The site on this XRE family transcriptional regulator from an unclassified Pantoea posed a problem of mixed chemistry. Its helices placed aromatic and aliphatic side chains close to hydroxyl groups and arginines, with polar loops alongside, so a binder had to cover nonpolar surface while accommodating groups that would otherwise face water. The starting design was a helical minibinder of 93 residues. Every structure and binding outcome described here was predicted by computation, and none was measured.

Target sequence: MDGHTSPARFLAYLLTEHDISETQLCDRCGLDSDIAWAFLAGHLPVTQTLAEQLGTVFHSPGFWLTRQAIWMRARSDADAQAGCDGTPPC

Starting binder sequence: SPSDRAARYAEAQRMLNDILFNIYYAFKKKGPEAKAGMSPEDFVEKFRKILIESGQLDKIADRLDELEESGETDYSEIYVEFAEEMAEIIKKA

Structure prediction before any mutation:
Amino acid sequence: MDGHTSPARFLAYLLTEHDISETQLCDRCGLDSDIAWAFLAGHLPVTQTLAEQLGTVFHSPGFWLTRQAIWMRARSDADAQAGCDGTPPC
Amino acid sequence: SPSDRAARYAEAQRMLNDILFNIYYAFKKKGPEAKAGMSPEDFVEKFRKILIESGQLDKIADRLDELEESGETDYSEIYVEFAEEMAEIIKKA
Repeated sequence: MDGHTSPARFLAYLLTEHDISETQLCDRCGLDSDIAWAFLAGHLPVTQTLAEQLGTVFHSPGFWLTRQAIWMRARSDADAQAGCDGTPPC
Repeated sequence: SPSDRAARYAEAQRMLNDILFNIYYAFKKKGPEAKAGMSPEDFVEKFRKILIESGQLDKIADRLDELEESGETDYSEIYVEFAEEMAEIIKKA
């Protein structure tokens, strides 16, 4: 939740919040429908191109790249949670 | 050079704002409960000043200079590092 939501799930949240269909998303962002579907299904990361496209409607390209980075870090931390965090002791 | 430093600060300001918006959505859920909270724009405006006064803009600019000198183009570590640090400052404010 607190930054653990994937970019794909966050986009789905925004679409629901603003009552925007996938078709409207594609039209507004200039997205191919196959790309939009694959991203929302969690099969594609936020690339520079996708960040730029999404950023024309929602926030900015940097917002989406930051979201991706935060989420990937949270995933890595969760995977290491049962053991050490992967940071050696100083 | 001073002109390179000015461009770096402009980039750092954009990054600071992008990170602040992401922190907003980590703290403030969309929904009826979030309605009692600050708007995203008001949140960013309020905490941008606090974070600049705490030196975060200078730190971001320094890290961007380091990346340019090294030729690194992947900013993921900067995004995460500052998101975590900035979120802690905001929690204490």

In the starting model, binder helix 1 supplied D18, F21, N22 and Y25, which all met target F63 and its neighbors. Binder helix 5 laid Y79, V80 and A83 along the target helix running from L65 to R73. Each trial was made from the best design so far and compared with it.

In trial 1, K29R gave a poorer predicted binder. On helix 1, K29 had no consistent partner, and the arginine only grazed target T5. Binder E84 also moved away from the like charge of target D77, but neither change explained the decline.

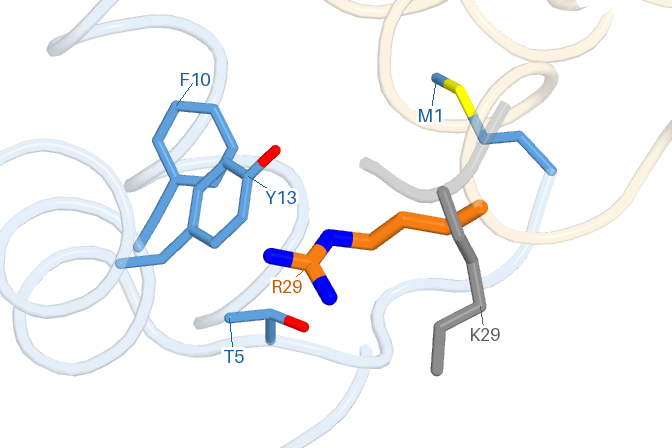
Binder substitution K29R, with the old side chain in gray, the new one in orange, and target M1, T5, F10 and Y13 in blue. Dashes in these pictures mark polar contacts in a single prediction; the text goes by what most predictions agree on, which may be fewer bonds.

Trial 2, A26V+K30E, left the modelled interface about as good as before. On helix 1, A26 had brushed target G3, whereas valine rested against target M1. The glutamate replaced an unengaged lysine and hydrogen-bonded to target H4, but lay near the negative charge of target D2. Gains and costs may have cancelled, and the pair was not kept.

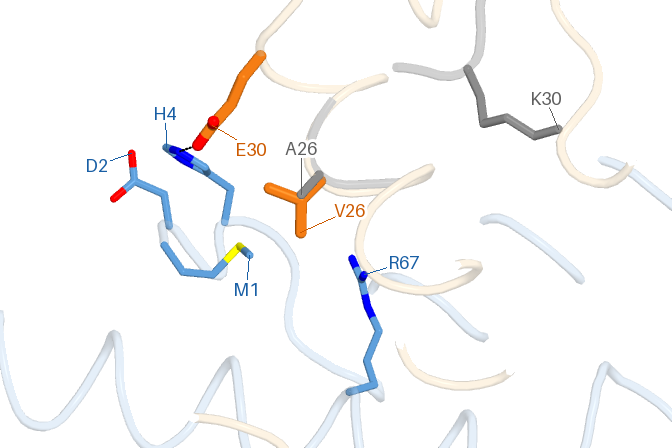
A26V+K30E near target M1, D2, H4 and R67, with the old binder overlaid on the new pose.

With N22G+Y25D in trial 3, the design was expected to be a much weaker binder, and no reliable complex emerged. N22 had hydrogen-bonded to the backbone of target F63 while touching F63, T66, R67 and I70. Y25 had covered target F10, H59 and F63. Removing the amide and putting a charge against aromatic rings were both plausible causes.

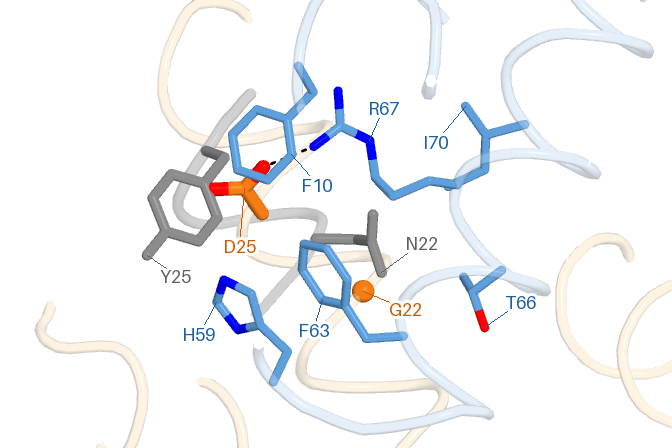
N22G+Y25D with target F10, H59, F63, T66, R67 and I70.

Trial 4 combined F21L+K30L, and the modelled interface deteriorated sharply, leaving the binder's placement uncertain. F21 had leaned on target H59 and F63, while K30 had no regular contact. The trial could not separate the loss of a ring from the addition of a nonpolar side chain at position 30.

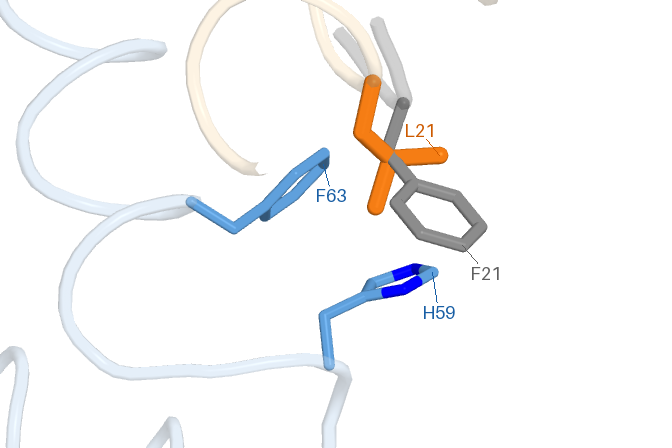
F21L beside target H59 and F63.

N22Q alone, in trial 5, produced a far poorer predicted binder with no dependable pose. Glutamine retained the amide but extended it by a methylene group, suggesting that the hydrogen bond to the target F63 backbone, or the surrounding space, required the shorter reach of asparagine.

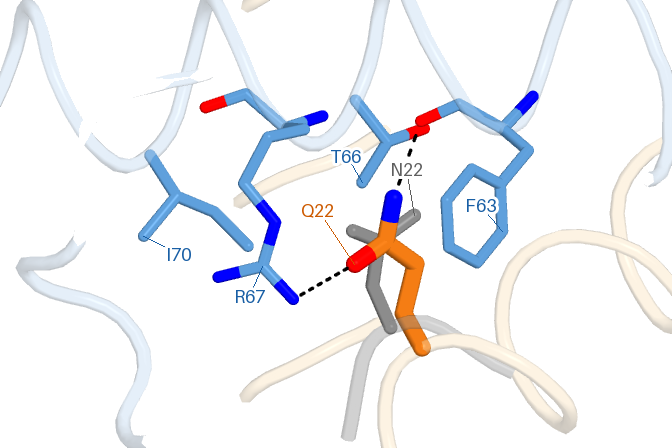
N22Q among target F63, T66, R67 and I70.

In trial 6, K30H+A83R was expected to bind much more weakly, and the complex could not be modelled with confidence. The small A83 on helix 5 had sat against target I70, where a long, charged arginine may not have fitted. A contribution from the histidine, which replaced the unengaged K30, could not be excluded.

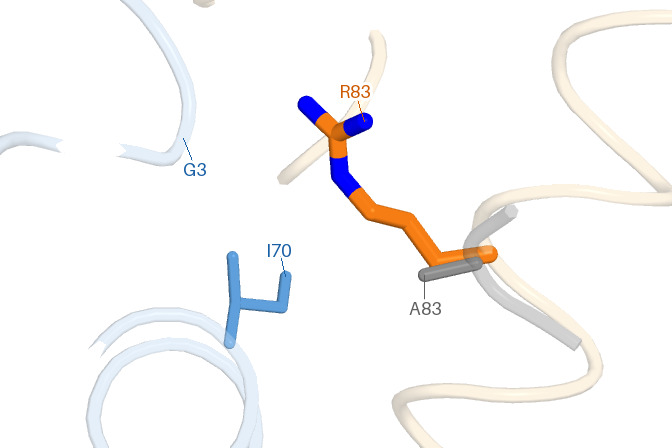
A83R near target G3 and I70.

Predicted binding was essentially unchanged by E84D in trial 7. The glutamate on helix 5 had been close to target D77, a like charge, whereas the shorter aspartate formed a salt bridge with target R73. That pairing brought no clear benefit, perhaps because water competed for both charges, and E84 stayed.

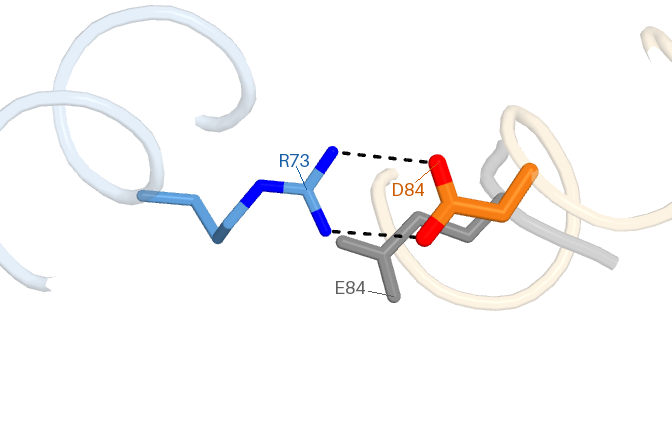
E84D beside target R73.

Trial 8 introduced D18N, and the modelled interface deteriorated severely, with no credible docking remaining. D18 had hydrogen-bonded to S60 in a target loop and nestled against target G62 and F63. Because asparagine is nearly the same size, the result pointed to a need for the carboxylate's charge or its strength as a hydrogen-bond acceptor.

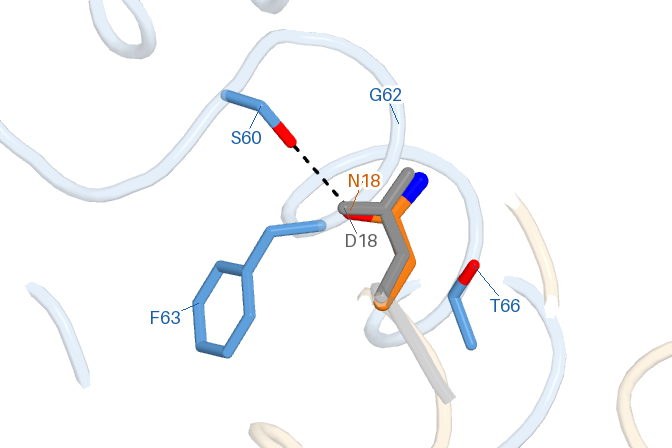
D18N with target S60, G62, F63 and T66.

G31I+E84R, in trial 9, made a poorer predicted binder. Position 31, in a binder loop, had no lasting target contact as either residue. R84 formed a salt bridge with target D77 but approached target R73, exchanging one repulsion for another. Either substitution could have been responsible.

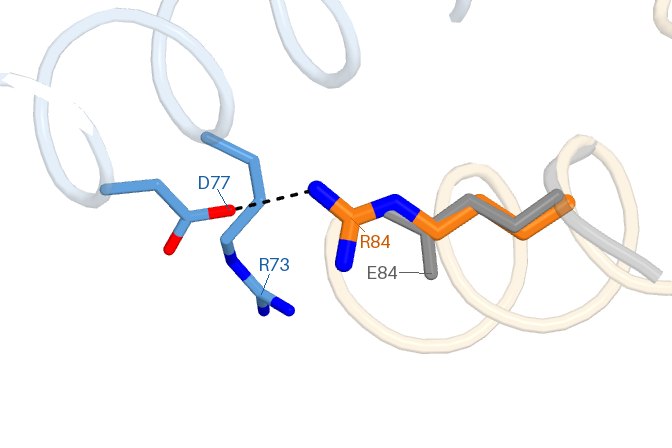
E84R with target R73 and D77.

The G31K design of trial 10 was expected to be a weaker binder. Like glycine, lysine stayed clear of the target. Elsewhere, binder A26 gained contact with target M1, N22 ceased to rest against target R67, and E84 left target D77. Taken with trial 9, this suggested that the loop favored a backbone shape most accessible to glycine.

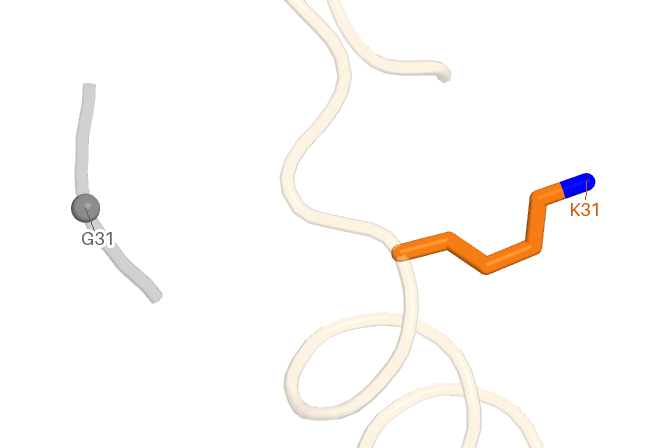
G31K, with the old binder overlaid on the new pose and no target residue near enough to show.

In trial 11, K30S gave a better predicted binder and became the best design so far. Neither side chain consistently touched the target, so the effect was probably indirect. Binder I23 now met target M1, Y25 reached target Y13, and K28 hydrogen-bonded to Y13. Meanwhile, binder N22 and A83 lost their packing with target R67 and I70, respectively, and E84 moved away from target D77.

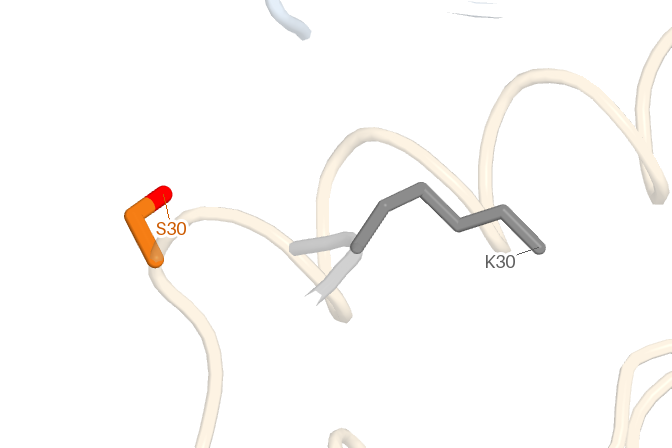
K30S, with the old binder superposed on the new pose and no target residue within drawing range.

The modelled interface deteriorated greatly with N22D+K29N in trial 12, and no trustworthy pose was found. N22 had been hydrogen-bonding to target R67 and the F63 backbone, and aspartate lacked the amide group needed to donate to a backbone carbonyl. However, K29 had by now acquired a salt bridge to target D2 and a hydrogen bond to T5, so its replacement may also have mattered.

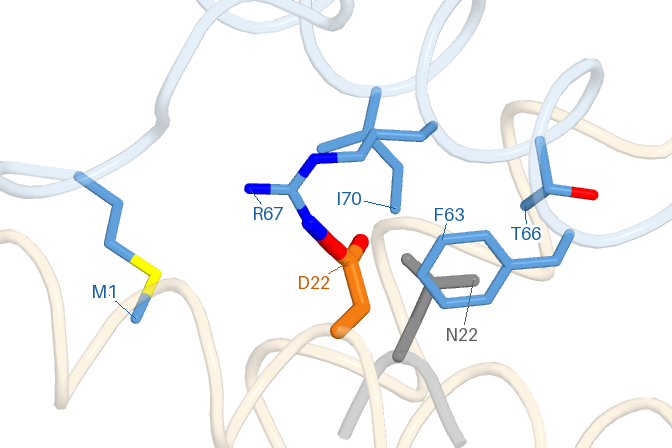
N22D near target M1, F63, T66, R67 and I70.

With Y79R in trial 13, the design was expected to be a stronger binder, and the substitution was carried forward. Tyrosine had lain across target L65, T66 and A69. Arginine gave up A69 but still touched L65 and T66 and added a hydrogen bond to T66, a combination that seemed to suit its aliphatic stem and polar tip. Binder N22 and A83 recovered their packing, and E84 formed a salt bridge with target R73, while the contacts gained by I23, Y25 and K28 in trial 11 disappeared.

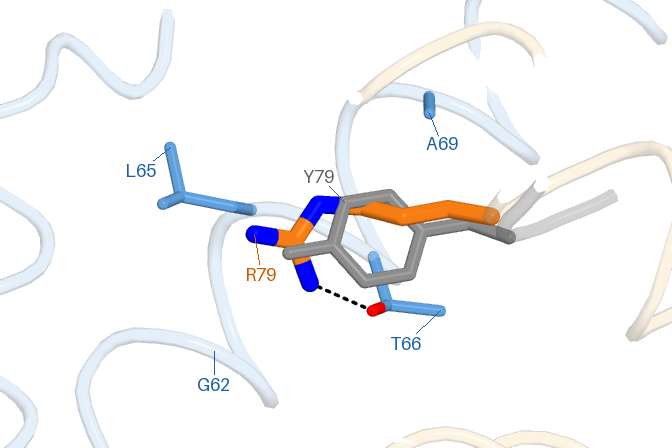
Y79R with target G62, L65, T66 and A69.

Trial 14, N22S, yielded a poorer predicted binder. Serine lost the hydrogen bond to the target F63 backbone and only skimmed F63, T66, R67 and I70. It was apparently too short to fill the space that asparagine had occupied.

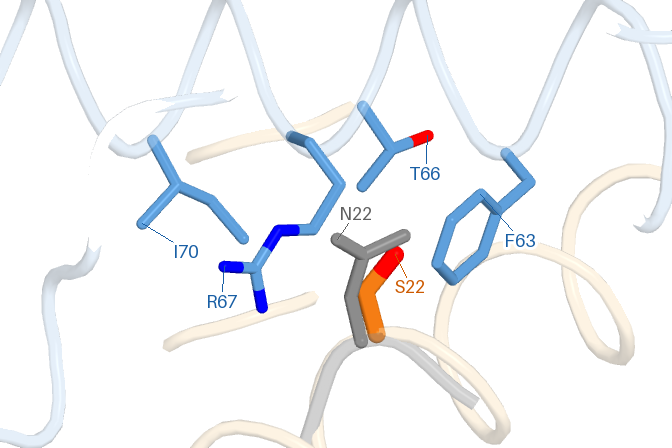
N22S among target F63, T66, R67 and I70.

In trial 15, A26D+K29G improved the modelled interface, and both substitutions entered the best design so far. A26 had rested on target M1 and D2. Aspartate instead lay against target H4, hydrogen-bonded to it and formed a salt bridge with target R67, which also gained a backbone hydrogen bond with binder N22. K29 had by then only brushed target D2, and glycine made no regular contact. The polar network was a plausible source of the gain, although neither substitution was tested alone.

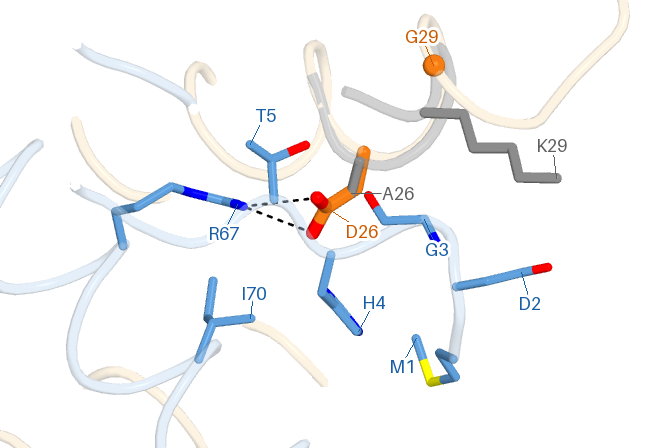
A26D+K29G near target M1, D2, G3, H4, T5, R67 and I70.

F21L by itself, in trial 16, made an about equally good predicted binder and was not retained. Leucine preserved the contacts with target H59 and F63, though the backbone hydrogen bond between binder N22 and target R67 was lost. A ring was therefore dispensable in this design, hinting that K30L or the earlier sequence context lay behind the result of trial 4.

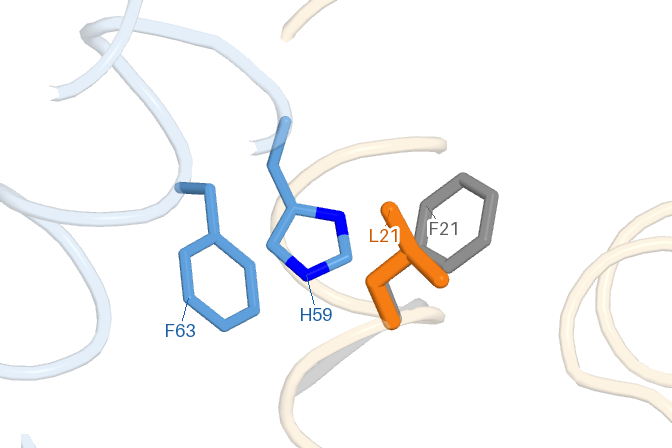
F21L next to target H59 and F63.

Trial 17, D26N+R79Y, was expected to give a much weaker binder. N26 still touched target H4 but no longer hydrogen-bonded to it, and its link to target R67 became a neutral hydrogen bond. Y79 regained target A69 but lost the hydrogen bond to T66. Binder N22 also lost contact with target I70 and its backbone bond with R67. Trial 13 implicated the return to tyrosine, and the missing salt bridge may have added to the cost.

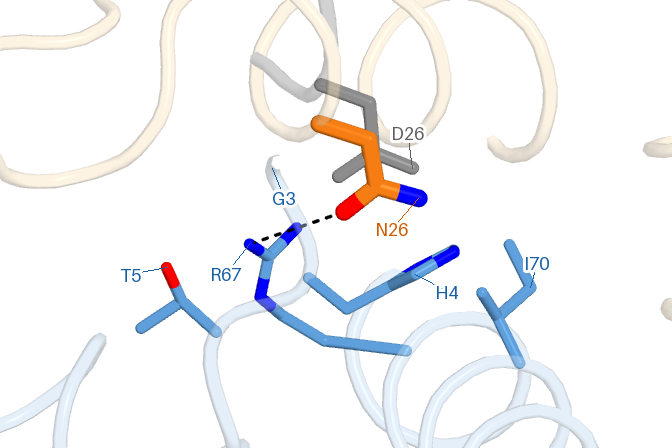
D26N with target G3, H4, T5, R67 and I70.

In trial 18, the modelled interface deteriorated with F21Y+R79T. Tyrosine met target H59 and F63 just as phenylalanine had. Threonine still touched target T66 but neither hydrogen-bonded to it nor reached L65, making position 79 the likelier, though unproven, cause.

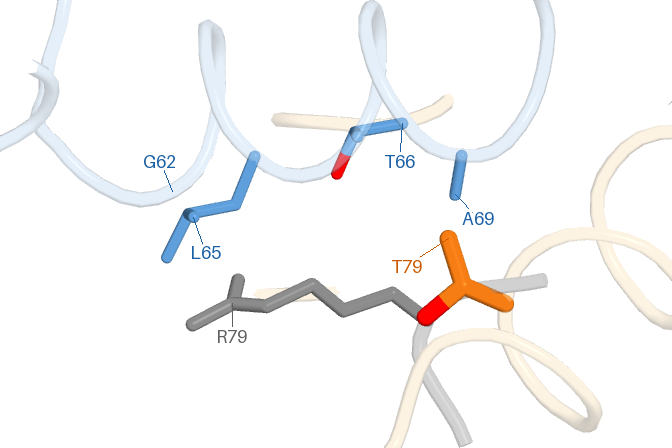
R79T with target G62, L65, T66 and A69.

The best design overall was that of trial 15, carrying A26D+K29G+K30S+Y79R. It was a far better predicted binder than the starting design, and its interface was modelled with confidence.

Final binder sequence: SPSDRAARYAEAQRMLNDILFNIYYDFKGSGPEAKAGMSPEDFVEKFRKILIESGQLDKIADRLDELEESGETDYSEIRVEFAEEMAEIIKKA

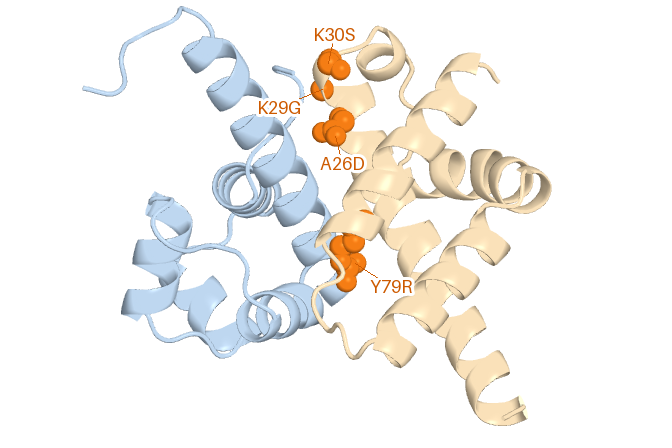
The final complex, with the target in pale blue, the binder in pale orange and side chains that differ from the start as orange spheres.

For this target, the predictions favored a helix that surrounded target F63 with precisely matched polar groups and nonpolar cover. Binder position 18 called for aspartate facing target S60, and position 22 for asparagine reaching the F63 backbone and R67. Position 21 accepted phenylalanine or, in the final context, leucine, while Y25 covered target F10, H59 and F63. The best model also placed aspartate at 26 against target H4 and R67, followed by small residues at 29 to 31. On helix 5, the predictions favored arginine at 79 for target L65 and T66, with V80 and A83 providing compact nonpolar contacts and an acidic residue at 84 near target R73. They argued against neutralizing D18, lengthening or shortening N22, and replacing G31. On the weaker evidence of paired substitutions, they also disfavored aspartate at 22 or 25, a short side chain at 79, and arginine at 83 or 84.